Side-chain changes in a minibinder against a phage gp6-like head-tail connector protein

The surface that the binder covers is mainly the target's C-terminal tail and the end of the helix leading into it, together with nearby loop residues. The target is a phage gp6-like head-tail connector family protein from Enterobacterales, and the binder is a helical miniprotein of 87 residues. All structures and binding effects described here are computed predictions, and none has been measured.

Target sequence: MSPTVEEVLLHCRIDDDAESTLISDYIEAAVDRAKNYLNRGLYEENIPEGDPDGLVIKGSIKLALLLAVGFWYENREAQQLPEGFFSLLSPYRFIPL

Starting binder sequence: SVARYALGAYRELRRRNAGSPLAGMLDAFRNDFLTFLERNPGITDAELLRVLQRAAESEEIREMFSPEELALFRELVRRVAEEAAAQ

In silico complex, binder last:
Amino acid sequence: MSPTVEEVLLHCRIDDDAESTLISDYIEAAVDRAKNYLNRGLYEENIPEGDPDGLVIKGSIKLALLLAVGFWYENREAQQLPEGFFSLLSPYRFIPL
Amino acid sequence: SVARYALGAYRELRRRNAGSPLAGMLDAFRNDFLTFLERNPGITDAELLRVLQRAAESEEIREMFSPEELALFRELVRRVAEEAAAQ
Repeated sequence: MSPTVEEVLLHCRIDDDAESTLISDYIEAAVDRAKNYLNRGLYEENIPEGDPDGLVIKGSIKLALLLAVGFWYENREAQQLPEGFFSLLSPYRFIPL
Repeated sequence: SVARYALGAYRELRRRNAGSPLAGMLDAFRNDFLTFLERNPGITDAELLRVLQRAAESEEIREMFSPEELALFRELVRRVAEEAAAQ
């Protein structure tokens, strides 16, 4: 499943929830960037029959999303993603044959 | 077989690119290649080589890969074609 706002607060060591809306927006943006990079659908629990090439958000994918959100939270002028985001995702990319 | 050549080329290039983001692209190729074979069990060597060659030249793959990734993927396909021609 996608990182929750609460999980991001814990990951980033943030003491209150004053920026929960911002963090929620970062989570959505990270998922969108991961979908584009992977060239695959991302799903919370189950891959739908109509998208057999989709992936469930867990493990390395979830960690990559946490890294992206944490990076943006700490670097609010940044327009790029950390190298670890791509390294964690690259083995899961869909190469259309 | 072309499938054996492709997996052999993957293993050699993967070894040469250990520790770089390029290794991740090779791993993605291996996974998608194996899935493709499972979904196309009757594919002939000639057809499979054609699939790989078309992928190496496709606009979709050019757009998704960095220049370094594209070069490495094309090298993989070139090696497969070379092995196939030697048979």

The target's tail runs Arg93, Phe94, Ile95, Pro96 and Leu97, offering a positive charge followed by a nonpolar stretch. The binder meets it chiefly with its second and fourth helices. Each variant is built on the running best, initially the starting design, and compared with it.

The variant with valine in place of Leu52 and glutamine in place of Glu69 should, by prediction, bind the target far less avidly than the running best. The binder's Leu52 only grazes target Leu97, whereas its Glu69 forms a salt bridge with target Arg93. The variant cannot be placed reliably on the target. Glutamine keeps the length of glutamate without its charge, a plausible cost, although the shorter valine could also disturb the binder's core.

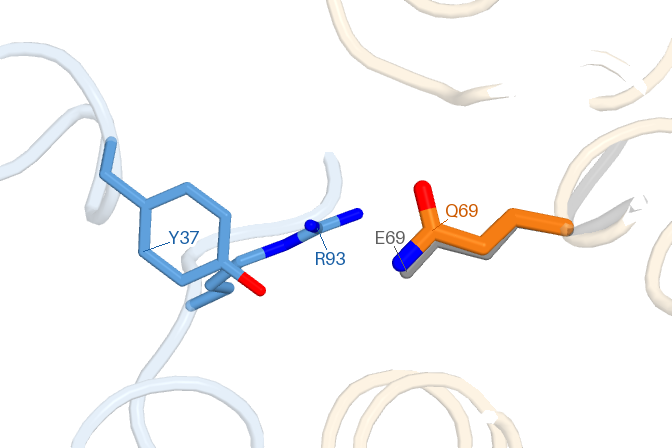
Glutamine in place of Glu69, with the variant laid onto the earlier design's pose near target Tyr37 and Arg93; close-ups show the old side chain in gray, the new one in orange and target residues in blue. Throughout, dashed lines are the polar contacts of just the one model drawn; the discussion ignores those that don't recur across predictions.

If isoleucine is put in place of Glu60 and glutamine in place of Phe65, the binder is predicted to bind much worse. Binder Glu60 rests against target Pro96, and binder Phe65 covers target Arg93 and Ile95. No dependable binding arrangement emerges after the changes. A polar amide is probably a poor substitute for an aromatic ring on this surface, but its effect cannot be separated from that of the isoleucine.

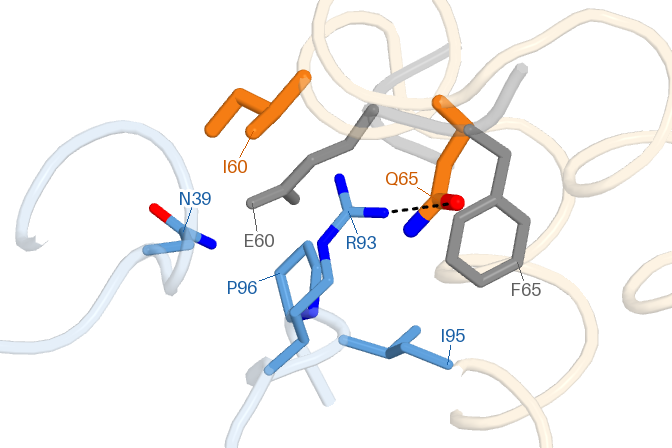
Glutamine in place of Phe65 and isoleucine in place of Glu60, with target Asn39, Arg93, Ile95 and Pro96.

Engineered into the running best, isoleucine in place of Val51 and methionine in place of Glu69 greatly loosen predicted binding. The binder's Val51 lies against target Leu97, where an added carbon may not fit, and methionine cannot pair with the charge of target Arg93. The variant's position on the target is uncertain, so both explanations remain inferences.

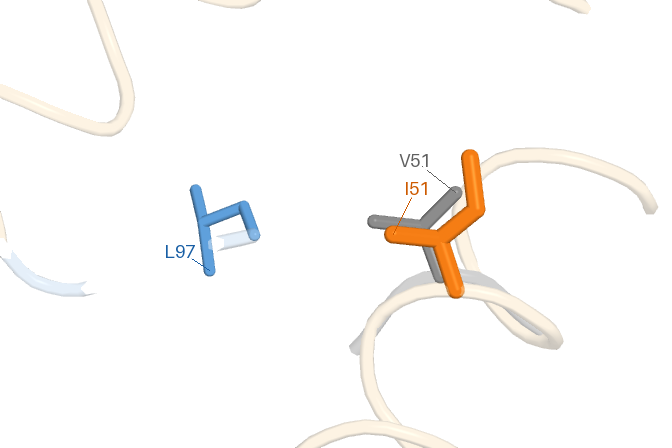
Isoleucine in place of Val51 beside target Leu97, with the variant laid onto the earlier design's pose.

The variant with valine in place of Phe33 and tryptophan in place of Met64 is predicted to show weaker binding than the running best. Binder Met64 touches target Pro96, while the tryptophan spreads over Asn39 and Arg93 through Pro96 and makes a backbone hydrogen bond to Arg93. However, valine gives up the contact of Phe33 with target Leu97, and binder Phe65 loses Arg93. The wider reach of the tryptophan seems not to repay these losses.

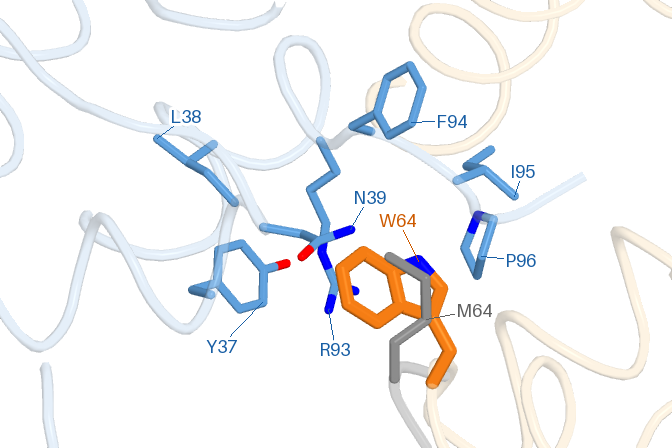
Tryptophan in place of Met64, with target residues Tyr37 to Asn39 and Arg93 to Pro96.

With leucine in place of Phe36 and proline in place of Phe65, predicted target binding is sharply diminished. The binder's Phe36 leans on target Leu97 and its Phe65 on Arg93 and Ile95, and without these rings no trustworthy complex is obtained. Proline also restricts the backbone and may reshape its loop. This variant and the earlier one lacking Phe65 together suggest that the ring matters, though neither isolates it.

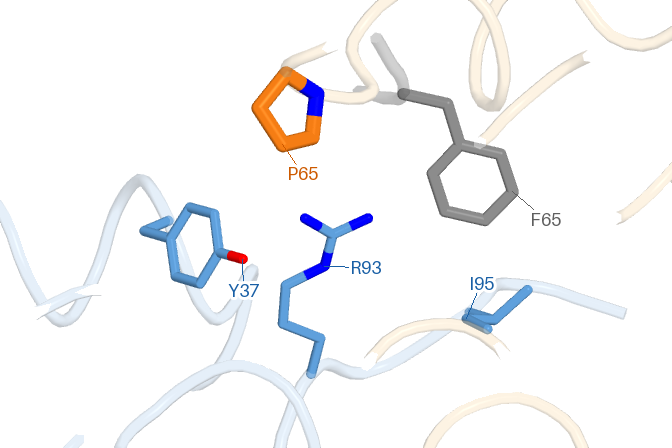
Proline in place of Phe65 near target Tyr37, Arg93 and Ile95, with the variant laid onto the earlier design's pose.

Asparagine in place of Met25 and tryptophan in place of Met64 are predicted to render the binder far less potent at binding the target. The two methionines contact target Ile95 and Pro96, respectively, and the variant has no well-defined placement. Since the same tryptophan allows a defined complex in an earlier variant, the short, polar asparagine may be adding to the cost by leaving Ile95 less covered.

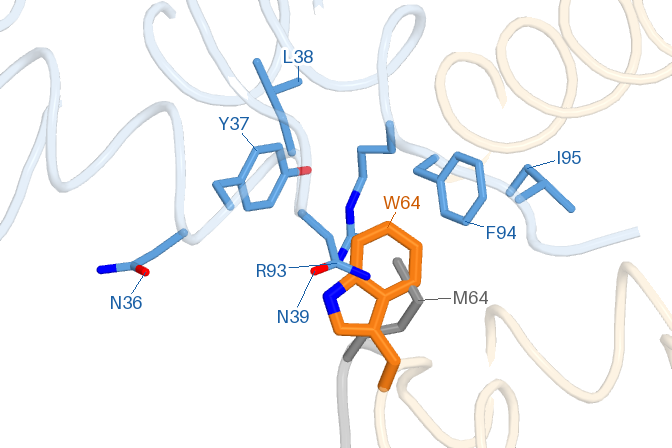
Tryptophan in place of Met64, with target residues Asn36 to Asn39 and Arg93 to Ile95.

The variant with serine in place of Asp32 and histidine in place of Phe36 should, as modelled, bind the target far more avidly than the running best. Binder Asp32 forms a salt bridge with target Arg40, touches Phe94 and hydrogen-bonds to the backbone of Ile95. Serine keeps only the hydrogen bond from this set and settles against Ile95, while histidine retains the contact with target Leu97. A small neutral hydroxyl may suit the tail's backbone better than a carboxylate, which is costly to strip of water, but the histidine may share the credit. Both changes are carried forward.

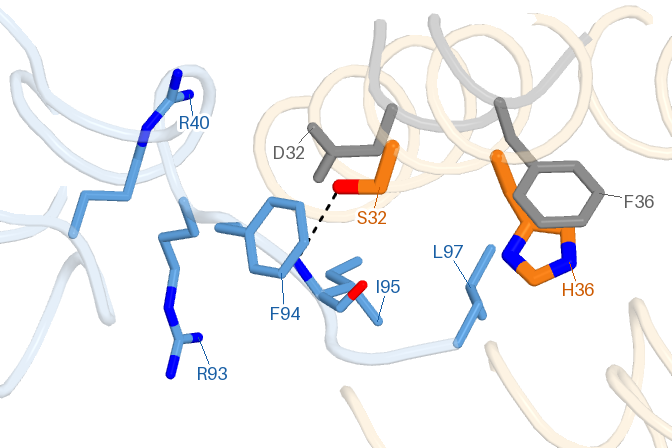
Serine in place of Asp32 and histidine in place of Phe36, with target Arg40, Arg93, Phe94, Ile95 and Leu97.

If glycine is put in place of Ala28 and valine in place of Phe29, the binder is expected to bind about equally well. Binder Ala28 nestles among target Pro91, Arg93 and Ile95, which glycine only brushes, and position 29 stays marginal. Binder Asn31 and Ser32 gain hydrogen bonds to the target backbone, perhaps offsetting the loss of the Glu69 salt bridge and of a backbone hydrogen bond from Met25 to target Ser90. The running best stands.

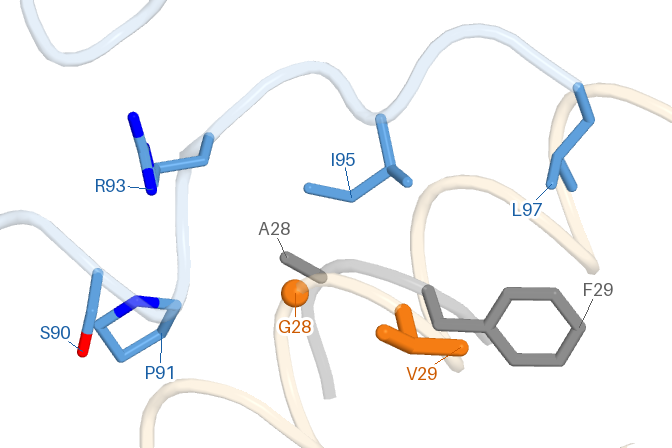
Glycine in place of Ala28 and valine in place of Phe29, with target Ser90, Pro91, Arg93, Ile95 and Leu97.

Introduced into the running best, threonine in place of Ser32 and glutamate in place of Met64 loosen modelled binding. Threonine keeps the hydrogen bond to target Ile95 and adds contact with Phe94 and Leu97. Glutamate keeps the backbone hydrogen bond that Met64 now makes to target Arg93, but no longer reaches Pro96. Exchanging a nonpolar contact for a charge is a likely cost, although threonine could also crowd the tail.

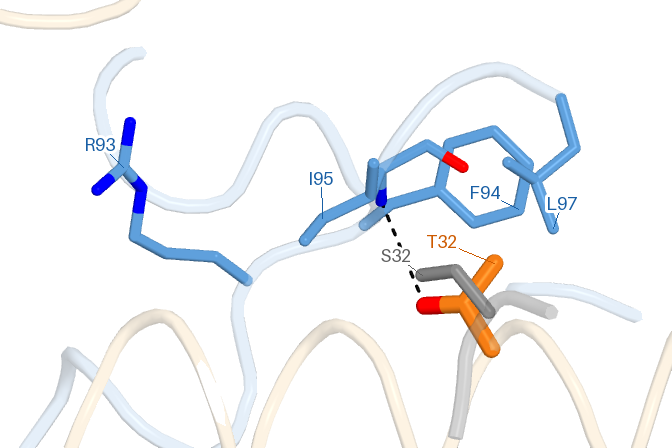
Threonine in place of Ser32, with target Arg93, Phe94, Ile95 and Leu97.

The variant with asparagine in place of Gly24 and phenylalanine in place of Val51 is expected to show much weaker binding. Binder Gly24 scarcely meets target Ser90 and Pro91, whereas asparagine contacts both and hydrogen-bonds to Ser90 and the backbone of Ser87. Phenylalanine loses valine's hold on target Leu97, and binder Met25 loses its hydrogen bond to Ser90. As with isoleucine, a larger residue at position 51 may fit poorly.

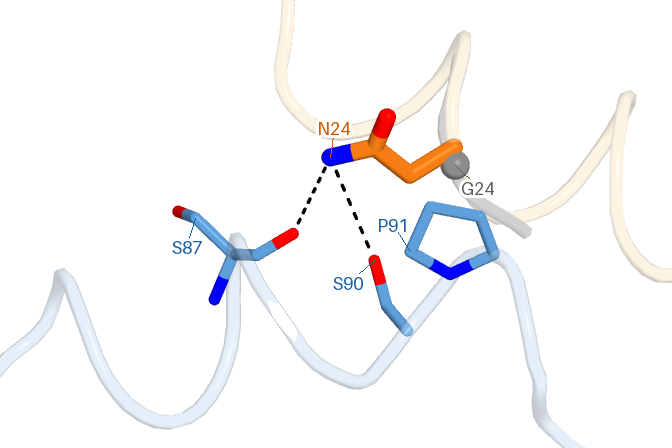
Asparagine in place of Gly24, with target Ser87, Ser90 and Pro91.

With valine in place of Ile43 and asparagine in place of Ser66, predicted target binding is enhanced. Both positions lie in binder loops and make no lasting contact with the target before or after. Binder Met64 gains contact with target Asn39 and Ile95 and gives up its backbone hydrogen bond to Arg93. The contacts do not clearly explain the gain, which may come from a shift in the loops. This variant becomes the running best.

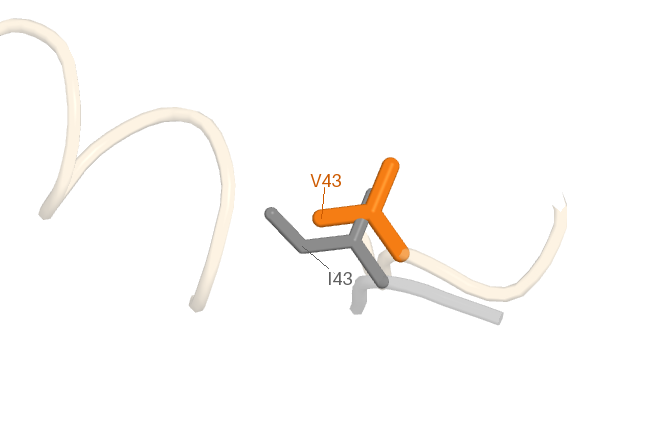
Valine in place of Ile43, with no target residue close enough to be drawn.

Aspartate in place of Ala28 and leucine in place of Phe29 may render the binder far less potent than the running best in the prediction. The variant has no reliable position on the target. Aspartate brings bulk and charge to the snug site among target Pro91, Arg93 and Ile95. It is the likelier cause, since Phe29 only skims Ile95 and Leu97 and an earlier variant tolerates valine there.

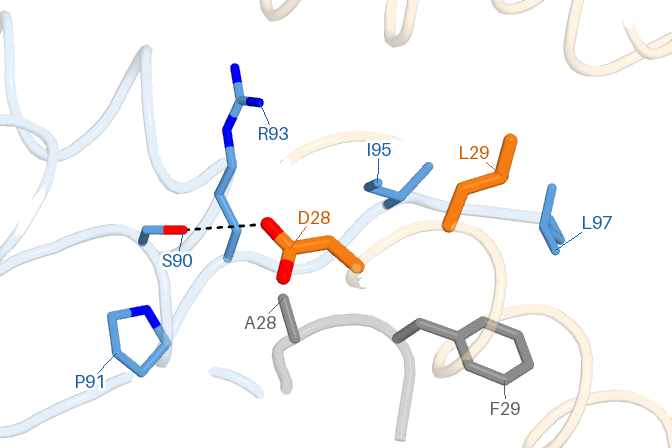
Aspartate in place of Ala28 and leucine in place of Phe29, with target Ser90, Pro91, Arg93, Ile95 and Leu97.

The variant with tryptophan in place of Phe29 and phenylalanine in place of Glu69 is expected to bind the target far less avidly. Tryptophan touches target Ile95 and Leu97 as lightly as its predecessor, and the new phenylalanine offers nothing in return for the salt bridge to Arg93. Binder Asp27 also loses target Pro91, Ala28 loses Ile95 and Met25 loses its hydrogen bond to Ser90, suggesting that the second helix is displaced.

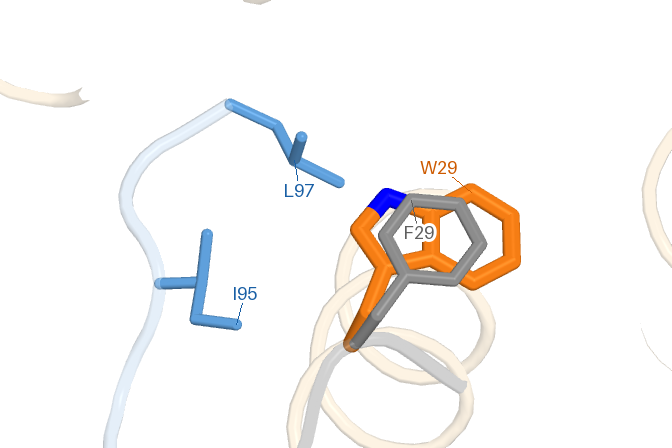
Tryptophan in place of Phe29, with target Ile95 and Leu97.

If alanine is put in place of Pro21 and valine in place of Ile61, the binder is predicted to bind about as well as before. Binder Pro21 has only a glancing contact with target Glu83, which alanine drops. Valine meets target Pro96 more lightly than isoleucine does, while binder Ala55 gains Leu97 and Met64 loses Asn39. These small adjustments appear to balance, and the running best is kept.

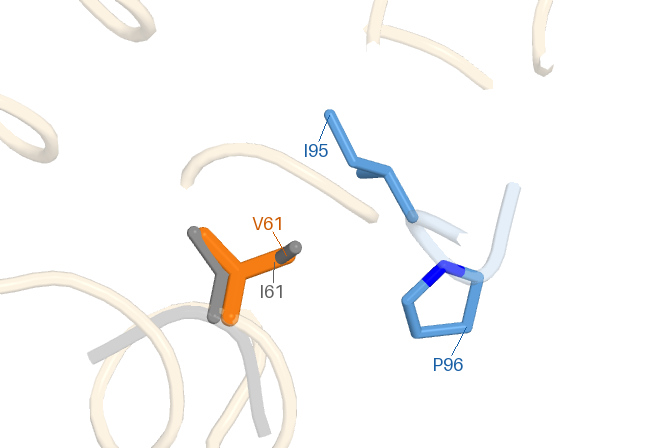
Valine in place of Ile61, with target Ile95 and Pro96.

Built into the running best, asparagine in place of Ser32 and glutamine in place of Glu60 weaken computed binding. Asparagine hydrogen-bonds to the backbone of target Arg93 as well as Ile95, and glutamine stays against Pro96. Binder Met64, however, loses target Asn39 and Pro96, and Met25 loses its bond to Ser90. The longer residue at position 32 may shift the tail, although the charge removed at position 60 could also matter.

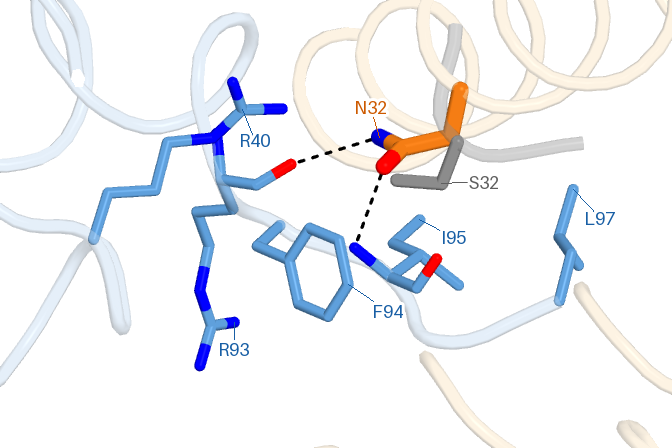
Asparagine in place of Ser32, with target Arg40, Arg93, Phe94, Ile95 and Leu97.

The variant with tyrosine in place of Phe29 and phenylalanine in place of Ile61 is predicted to show weaker binding than the running best. Tyrosine merely grazes target Ile95, while the new phenylalanine extends isoleucine's contact with Pro96 to Ile95. Binder Met64 trades target Asn39 for Arg93, and the Glu69 salt bridge is lost. The added bulk may rearrange neighbors that already fit well.

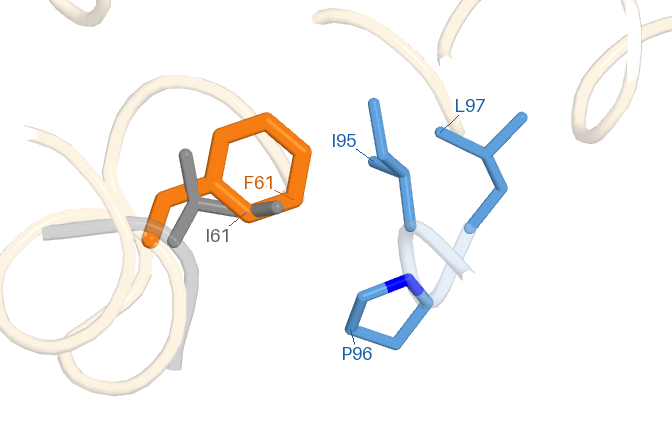
Phenylalanine in place of Ile61, with target Ile95, Pro96 and Leu97.

The best design overall carries serine in place of Asp32, histidine in place of Phe36, valine in place of Ile43 and asparagine in place of Ser66. It is predicted to bind far better than the starting design, with a confidently modelled interface.

Final binder sequence: SVARYALGAYRELRRRNAGSPLAGMLDAFRNSFLTHLERNPGVTDAELLRVLQRAAESEEIREMFNPEELALFRELVRRVAEEAAAQ

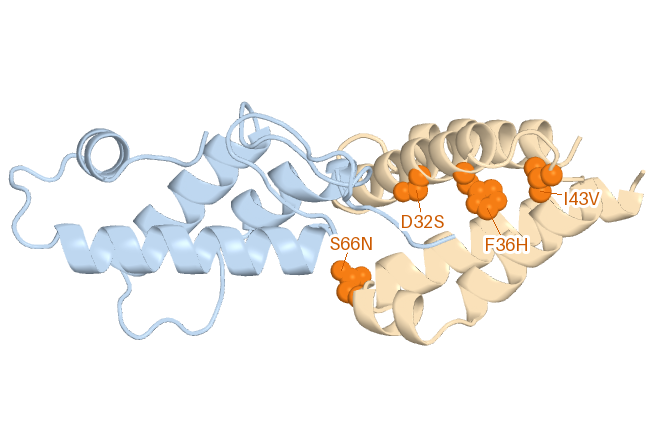
The whole final complex, with the target in pale blue, the binder in pale orange and the side chains that differ from the start as orange spheres.

The predictions favor a binder that closely encloses the target's tail, although paired changes leave each individual preference an inference. Binder position 28 suits a very small residue facing target Pro91, Arg93 and Ile95, and position 32 suits serine, hydrogen-bonded to the backbone of Ile95. Nonpolar side chains supply most of the cover: Phe33 and the compact Val51 at target Leu97, Ile61 or valine and the flexible Met64 at Pro96, and Phe65 at Arg93 and Ile95. Histidine is accommodated at position 36, though it makes no clear contact in the final complex.

At the edges, binder Arg39 pairs with target Asp53 and binder Glu69 with target Arg93. Every variant replacing Glu69 is predicted to bind far worse, although another loses that salt bridge without apparent cost. The predictions disfavor negative charge at positions 28, 32 and 64, larger side chains at 29, 51 and 61, and removal of the rings at 33 and 65. Extra contacts alone do not improve predicted binding when existing ones along the tail are given up.